Nanobody variants against a bacterial CoA-binding domain-containing protein

The target is a bacterial CoA-binding domain-containing protein: MASTDEFLSGEVFAVAGASNDRSKFGNRVLRHYLAHGKRAIPVHPTETEVEGLAVARTLANLPEPVWGLSIITPPRVTERLVEEAAAAGIERIWMQPGAESPAAIARARELGLEVIAGGPCVLVELR

The starting nanobody, with each chain numbered sequentially: EVQLVESGGGLVQPGGSLTLSCAASGFTVSGKIMAWYRQAPGKKRELVAGIAKVGFALYMDSVKGRFTISRDNAKNSVYLQMNSLRAEDTAVYYCATRRRVYRGGRNRAEMLWGQGTLVTVSS

Here is the predicted structure of the unmutated complex.
């Protein structure tokens, strides 16, 4: 498993699954990054703005290279995002608890991505 | 100093083929996700193909089955074989990878680009 300290040493992150529902983990993770001085780009297929930030509809449409991607989506969506992340050249992914599946983890490793999964949570690890 | 240098571009007729080469220096391609991008006049630069650290290749839909990305670790190079070329494939092609940049106590990913090689597909 990739290091959480190395992941959080970055400045710029994408947050997939970040919607305007402030009770959802995707929104909470986005706001947590912002509260700790990180640049965070919400990624969502249909939202246009989240927490005052422009939304990238896909990882290919990110406006700049990101250091890491936080994934807060249902496991089957995570499986598709893994392929999209690799195609976009993203090197570091963190699947939040509940977003991972054995298939998603295995595929991400096969594609050479640095993967955090299986329990660690950004809301706990980013202090 | 790290560098990417593309070569192999040129003028080709529709239906023709070209092989683009990308030579890397200052780092090894085997440890990197490597990619080809292209930029047509008046358009944004777009991803064409990528190759993972372990050799799996990914392609944009419009080039699948026509283009092949590959890596030669012994020559520290990446290639793009382009077959069945079409007029819409005309662009400057760039080899690219991400690099870690440490600045102000923070890590960022930035793109390392080559200078590009022009491919013109025209009758």
């Amino acid at each position: 498993m990739a290091s959480t300290d190395e992941f959080l040493s970055g400045e710029v992150f994408a947050v997939a699954g970040a919607s305007n529902d402030r009770s959802k983990f995707g929104n909470r993770v986005l706001r947590h990054y912002l509260a700790h001085g990180k640049r965070a780009i919400p990624v969502h297929p249909t939202e246009t703005e989240v927490e005052g930030l422009a939304v990238a509809r896909t990882l290919a449409n990110l406006p700049e290279p990101v250091w890491g991607l936080s994934i807060i989506t249902p496991p089957r969506v995570t499986e598709r995002l893994v392929e999209e992340a690799a195609a976009a050249g993203i090197e570091r992914i963190w699947m939040q608890p509940g977003a991972e599946s054995p298939a998603a983890i295995a595929r991400a490793r096969e594609l050479g991505l640095e993967v955090i999964a299986g329990g660690p949570c950004v809301l706990v690890e980013l202090r | 100093e790290v560098q990417l240098v593309e070569s192999g571009g040129g003028l080709v007729q529709p239906g023709g083929s070209l092989t683009l080469s990308c030579a890397a220096s200052g780092f090894t391609v085997s440890g990197k996700i490597m990619a080809w991008y292209r930029q047509a006049p008046g358009k944004k630069r777009e991803l064409v193909a990528g190759i993972a650290k372990v050799g799996f290749a990914l392609y944009m839909d419009s080039v699948k089955g026509r283009f092949t990305i590959s890596r030669d670790n012994a020559k520290n190079s990446v290639y793009l074989q382009m077959n069945s070329l079409r007029a819409e494939d005309t662009a400057v092609y760039y080899c690219a990878t991400r690099r870690r940049v440490y600045r102000g106590g923070r890590n960022r990913a930035e793109m390392l680009w080559g200078q590009g090689t022009l491919v013109t597909v025209s009758s």

All structures and binding effects here are computed predictions, and experiments might show something different.

The first mutant makes two CDR2 swaps in the starting design, our initial template: lysine 53 to aspartate and phenylalanine 56 to tryptophan. Lys53 grazes target Leu111 and Gly112, while Phe56 rests against Leu111. The predicted effect on binding is a large reduction. No reliable pose emerges, and neither swap can be blamed alone.

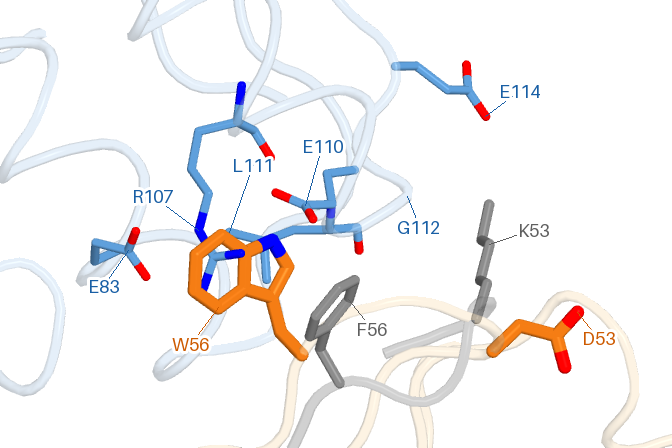
Lysine 53 to aspartate and phenylalanine 56 to tryptophan, overlaid on the template's pose near target Leu111 and Gly112, with old side chains gray, new ones orange and target residues blue. In every panel, a dashed line is a polar contact in that particular model; some don't hold up in repeat predictions, and the text doesn't count them.

Asparagine 107 to leucine alters a CDR3 residue that forms backbone-to-backbone hydrogen bonds with target Ser9 and Glu11, makes another hydrogen bond to Ser9 and leans on Trp67. When this swap is modeled, the complex is greatly destabilized. The binder has no dependable placement, perhaps because leucine's side chain, though similar in size, cannot hydrogen bond.

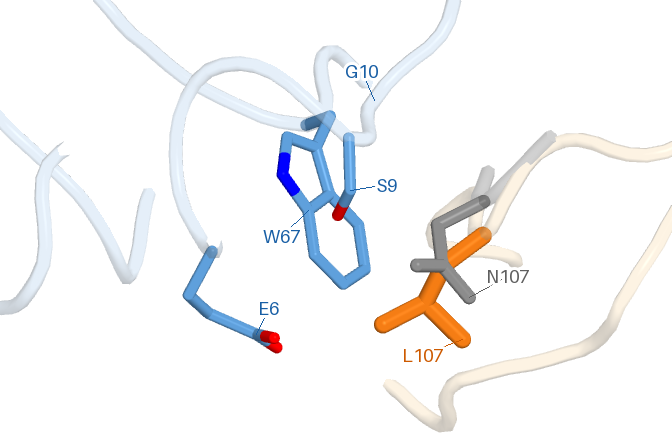
Asparagine 107 to leucine, overlaid on the template's pose near target Glu6, Ser9 and Trp67.

Consider lysine 53 to tyrosine, alone at the position that brushes target Leu111 and Gly112. Relative to the template, predicted affinity is sharply lowered. The pose is uncertain, and lysine's faint contacts do not explain so large a loss.

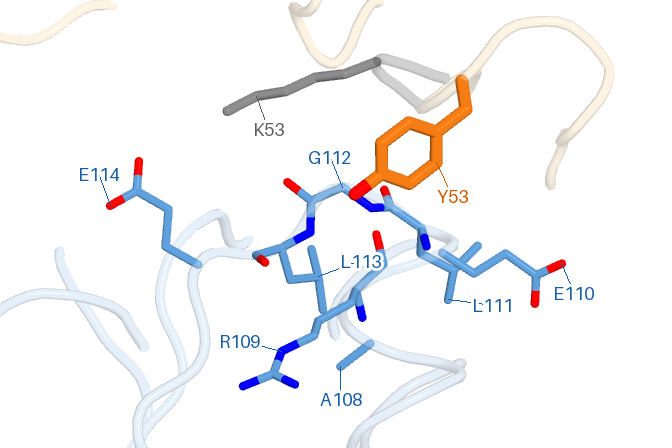
Lysine 53 to tyrosine, overlaid on the template's pose near target Leu111, Gly112 and Glu114.

Asparagine 107 to serine shortens the residue that meets target Ser9, Glu11 and Trp67. Expected affinity after this swap is much reduced, and no clear pose forms. Polarity alone seems insufficient here, possibly because serine lacks asparagine's reach.

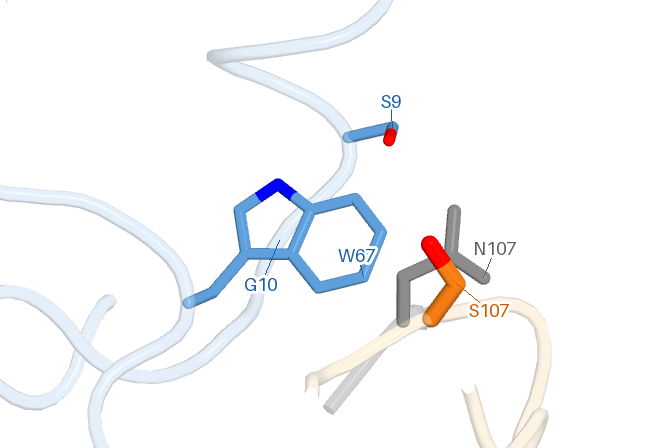
Asparagine 107 to serine, overlaid on the template's pose near target Ser9, Gly10 and Trp67.

Alanine 109 to tryptophan enlarges a CDR3 residue that lightly touches target Pro65, Val66 and Trp67. Relative to the template, modeled binding deteriorates severely. The binder cannot be placed reliably, which suggests that a space suited to a methyl group cannot take an indole ring.

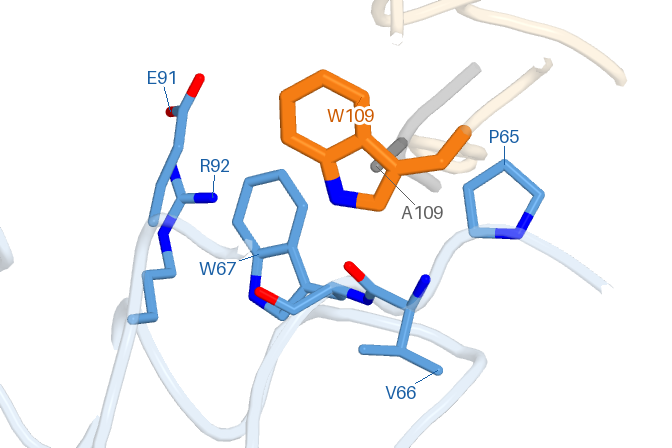
Alanine 109 to tryptophan, beside target Pro65, Val66 and Trp67.

The next mutant pairs isoleucine 33 to phenylalanine in CDR1 with methionine 111 to glutamine in CDR3. Ile33 only skims target Ile90, Glu91 and Leu113, and Met111 lies against target Pro65. The predicted effect on binding is an improvement, and this mutant becomes the template. Phe33 settles onto target Ala87, Ala88 and Gly89, while Gln111 keeps the proline contact. A broad ring plausibly covers these small residues well, although neither swap is tested alone.

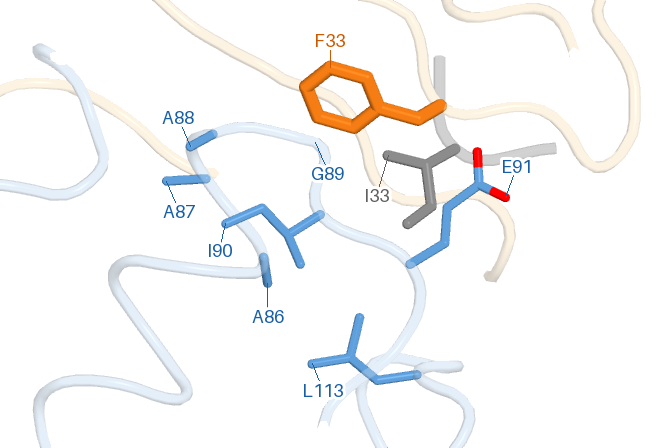
Isoleucine 33 to phenylalanine, beside target Ala87, Ala88 and Gly89.

Glycine 105 to aspartate adds a charge where CDR3 just reaches target Ser9. When it is modeled, the complex is essentially unaffected, and the template stays. Asp105 only brushes target Ser9, Gly10 and Lys38, with no salt bridge to the lysine, so it probably sits too far out to contribute.

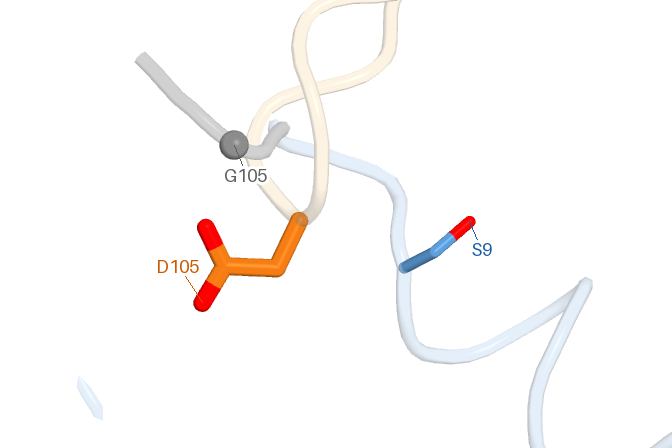
Glycine 105 to aspartate, beside target Ser9.

Consider valine 54 to leucine, where CDR2 presses on target Leu111 and Gly112. Predicted affinity is neither clearly raised nor lowered, so valine is kept. Leu54 merely grazes target Arg109. Elsewhere, binder Ala52 gains packing against target Leu111 and binder Phe33 loses target Ala88, so gains and losses may roughly cancel.

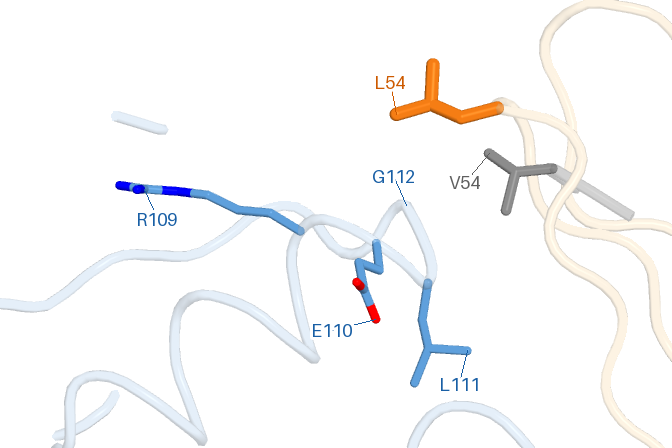
Valine 54 to leucine, beside target Arg109, Leu111 and Gly112.

Valine 54 to glutamine comes together with asparagine 107 to phenylalanine, changing the residues that meet target Leu111 and Gly112 on one side and Ser9, Glu11 and Trp67 on the other. Computed affinity after these swaps is greatly reduced, with no trustworthy pose. A hydrophobic residue at binder position 107 echoes the earlier leucine, but the glutamine may share responsibility.

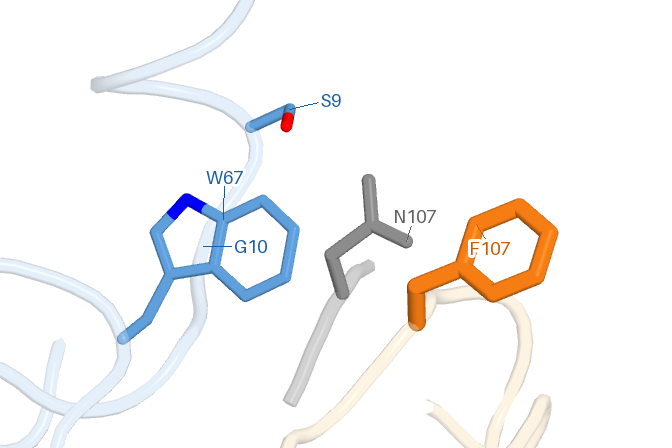
Asparagine 107 to phenylalanine, overlaid on the template's pose near target Ser9, Gly10 and Trp67.

Arginine 98 to isoleucine replaces a CDR3 residue that lies along target Pro65 and Gly89 and hydrogen bonds to the backbone of Ala88. Predicted binding persists about unchanged, and the swap is not carried forward. Ile98 retains only the Gly89 contact, implying that neither the positive charge nor the hydrogen bond is essential.

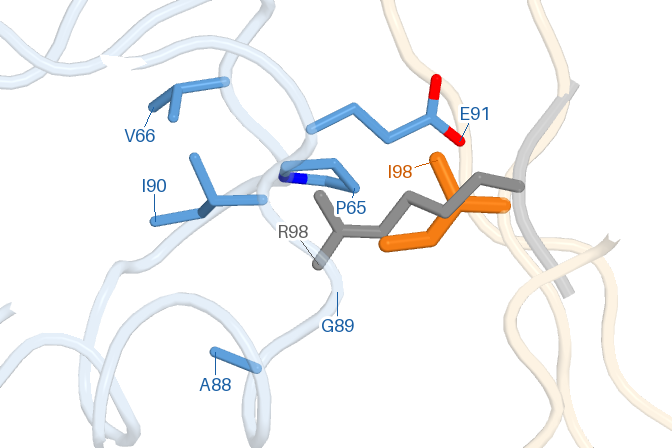
Arginine 98 to isoleucine, beside target Pro65, Ala88 and Gly89.

Another mutant combines phenylalanine 33 to glutamine with alanine 52 to histidine. Phe33 covers target Ala87 through Gly89, and Ala52 in CDR2 scarcely reaches target Leu111. Judged against the template, the predicted effect on binding is a reduction. Gln33 keeps only Gly89, while His52 hydrogen bonds to the backbone of target Leu111 and rests on Gly112. These additions apparently fail to make up for the ring's lost coverage, though the swaps are not separated.

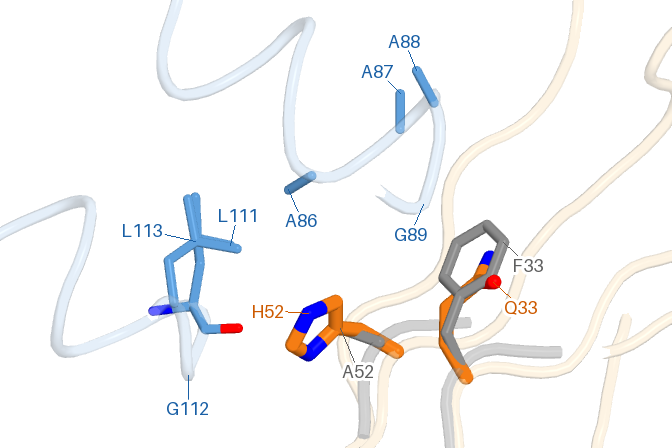
Phenylalanine 33 to glutamine and alanine 52 to histidine, beside target Gly89, Leu111 and Gly112.

Arginine 98 to glutamate reverses the charge that sits against target Pro65, Ala88 and Gly89. When it is modeled, the complex is strongly destabilized and has no reliable pose. Since neutral isoleucine is tolerated, the likely trouble is the added negative charge near target Glu91 and the backbone carbonyls.

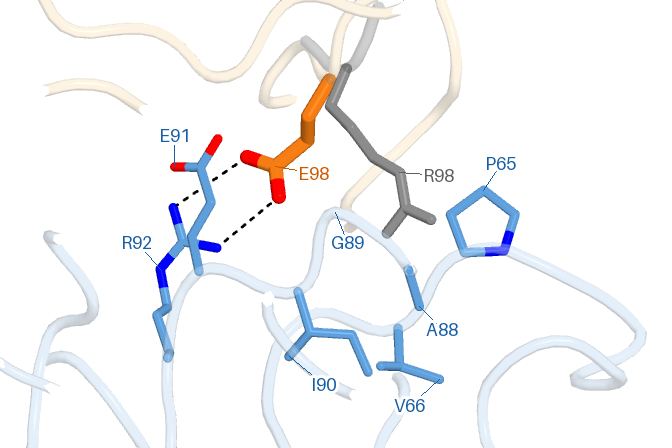
Arginine 98 to glutamate, beside target Pro65, Gly89 and Glu91.

Consider arginine 103 to tyrosine, at a CDR3 position with no lasting target contact. Expected affinity is about level with the template, which is retained. Tyrosine finds no steady partner either, as would fit a position outside the interface.

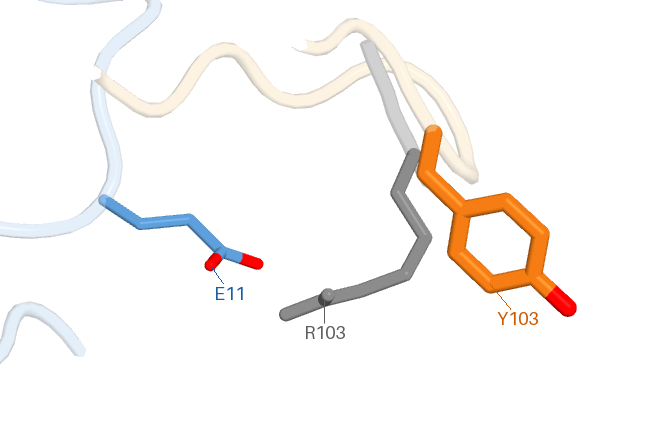
Arginine 103 to tyrosine, shown with target Glu11.

Phenylalanine 33 to valine and alanine 52 to isoleucine shrink the residue over target Ala87 through Gly89 and enlarge the one grazing target Leu111. Predicted affinity after the pair is far lower. Val33 has no stable contact, and Ile52 packs against target Leu111 while binder Val54 loses its hold there. The mutant seems to uncover one patch while merely trading contacts at the other.

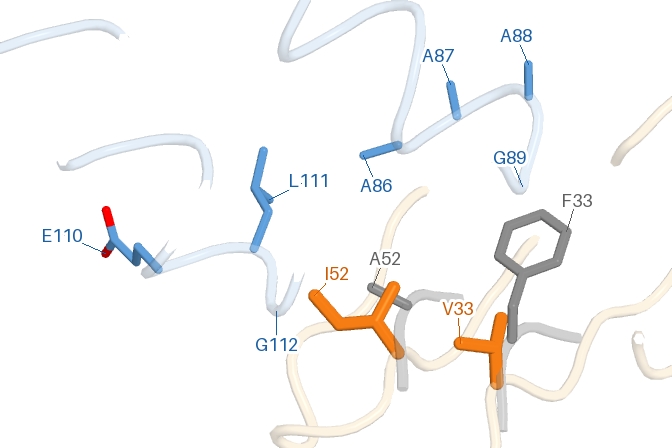
Phenylalanine 33 to valine and alanine 52 to isoleucine, beside target Ala87, Ala88, Gly89 and Leu111.

Alanine 52 to leucine is paired with asparagine 107 to lysine. Ala52 sits at the edge of target Leu111, and Asn107 engages target Ser9, Glu11 and Trp67. Modeled binding persists at about the same level, so the template stands. Lys107 forms a salt bridge with target Glu6, lies against Ser9 and Trp67, and keeps the backbone bond to Glu11. Leu52 contacts target Ala86 and Leu111, but binder Phe33 loses target Ala87 and Ala88. Lysine's reach and charge may offset the lost Ser9 hydrogen bonds, though the leucine could also be compensating.

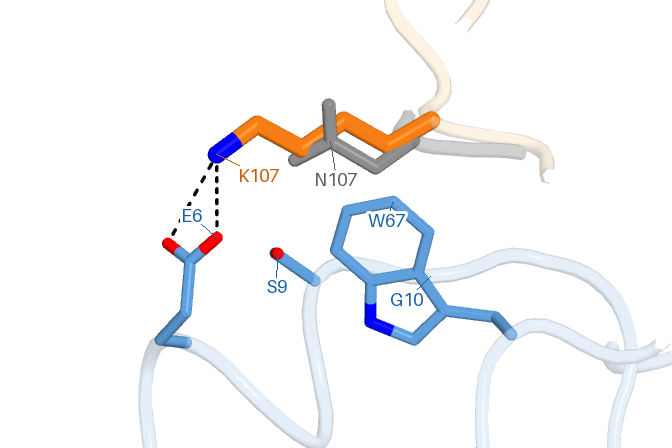
Asparagine 107 to lysine, beside target Glu6, Ser9 and Trp67.

Arginine 100 to phenylalanine changes a CDR3 residue that forms a salt bridge with target Glu6 and leans on Trp67. The computed effect on binding is a reduction. Phe100 nestles against target Trp67, Glu91 and Arg92. Binder Lys53 gains a salt bridge to target Glu91, and binder Ala109 gains packing against target Pro65 and Val66. However, the Glu6 bridge disappears, as does the backbone bond from binder Asn107 to target Ser9, and these polar links appear to matter more than the gains.

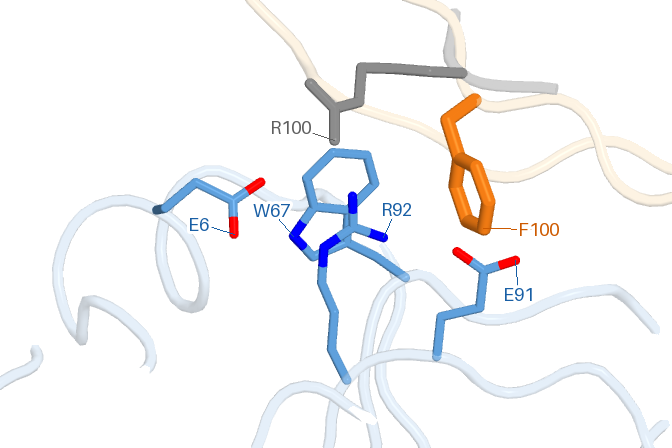
Arginine 100 to phenylalanine, beside target Glu6, Trp67, Glu91 and Arg92.

Leucine 58 to glycine removes a CDR2 side chain that rests on target Ala86 and Ala87. When it is modeled, the complex is greatly stabilized, and this mutant becomes the template. Gly58 hardly touches Ala87, and binder Phe56 loses target Glu110. In exchange, binder framework residue Leu47 now meets target Ala60 and Ala88, and binder Ala52 meets target Ala86. The leucine may have acted as a spacer, holding its neighbors away from this alanine-rich surface.

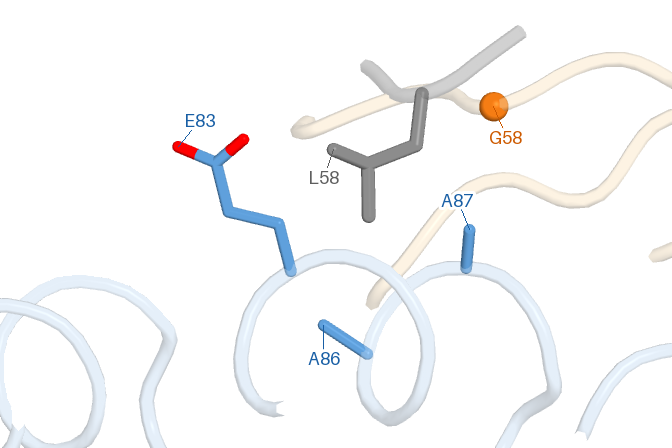
Leucine 58 to glycine, beside target Glu83, Ala86 and Ala87.

The best design overall carries isoleucine 33 to phenylalanine, leucine 58 to glycine and methionine 111 to glutamine. Its interface is modeled with confidence, and it is predicted to bind far better than the start.

Its sequence: EVQLVESGGGLVQPGGSLTLSCAASGFTVSGKFMAWYRQAPGKKRELVAGIAKVGFAGYMDSVKGRFTISRDNAKNSVYLQMNSLRAEDTAVYYCATRRRVYRGGRNRAEQLWGQGTLVTVSS

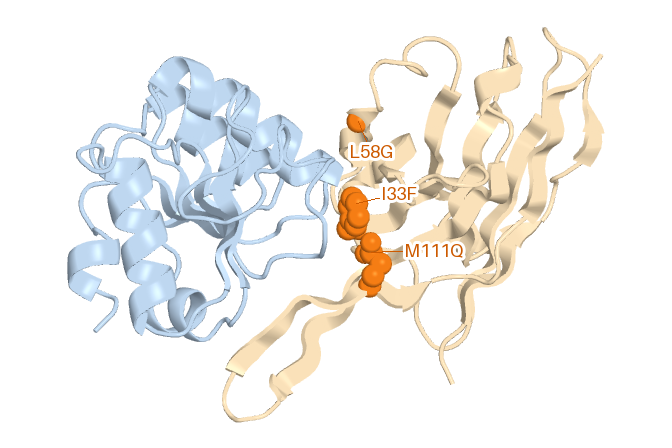
The whole final complex, with the target pale blue, the binder pale orange and side chains that differ from the start as orange spheres.

The predictions favor a binder that fits closely over the target's small residues from Ala86 to Gly89. That means phenylalanine at binder position 33, adopted alongside Gln111 against target Pro65, and glycine at 58, which seems to let binder Leu47 and Ala52 approach. Around target Leu111 and Gly112, they favor keeping binder Lys53 and the hydrophobic residues at 54 and 56.

In CDR3, they favor Arg100 paired with target Glu6, a polar residue at 107 long enough to engage target Ser9 and Trp67, and a small residue at 109. Binder Arg106 and Arg108 also contact target Glu11, the latter through a salt bridge, but neither is varied. Binder position 98 accepts arginine or isoleucine, and the swaps at 103 and 105 make little difference. The binder changes to avoid are glutamate at 98, tyrosine at 53, phenylalanine at 100, leucine or serine at 107, tryptophan at 109 and, judging from paired swaps, loss of the ring at 33.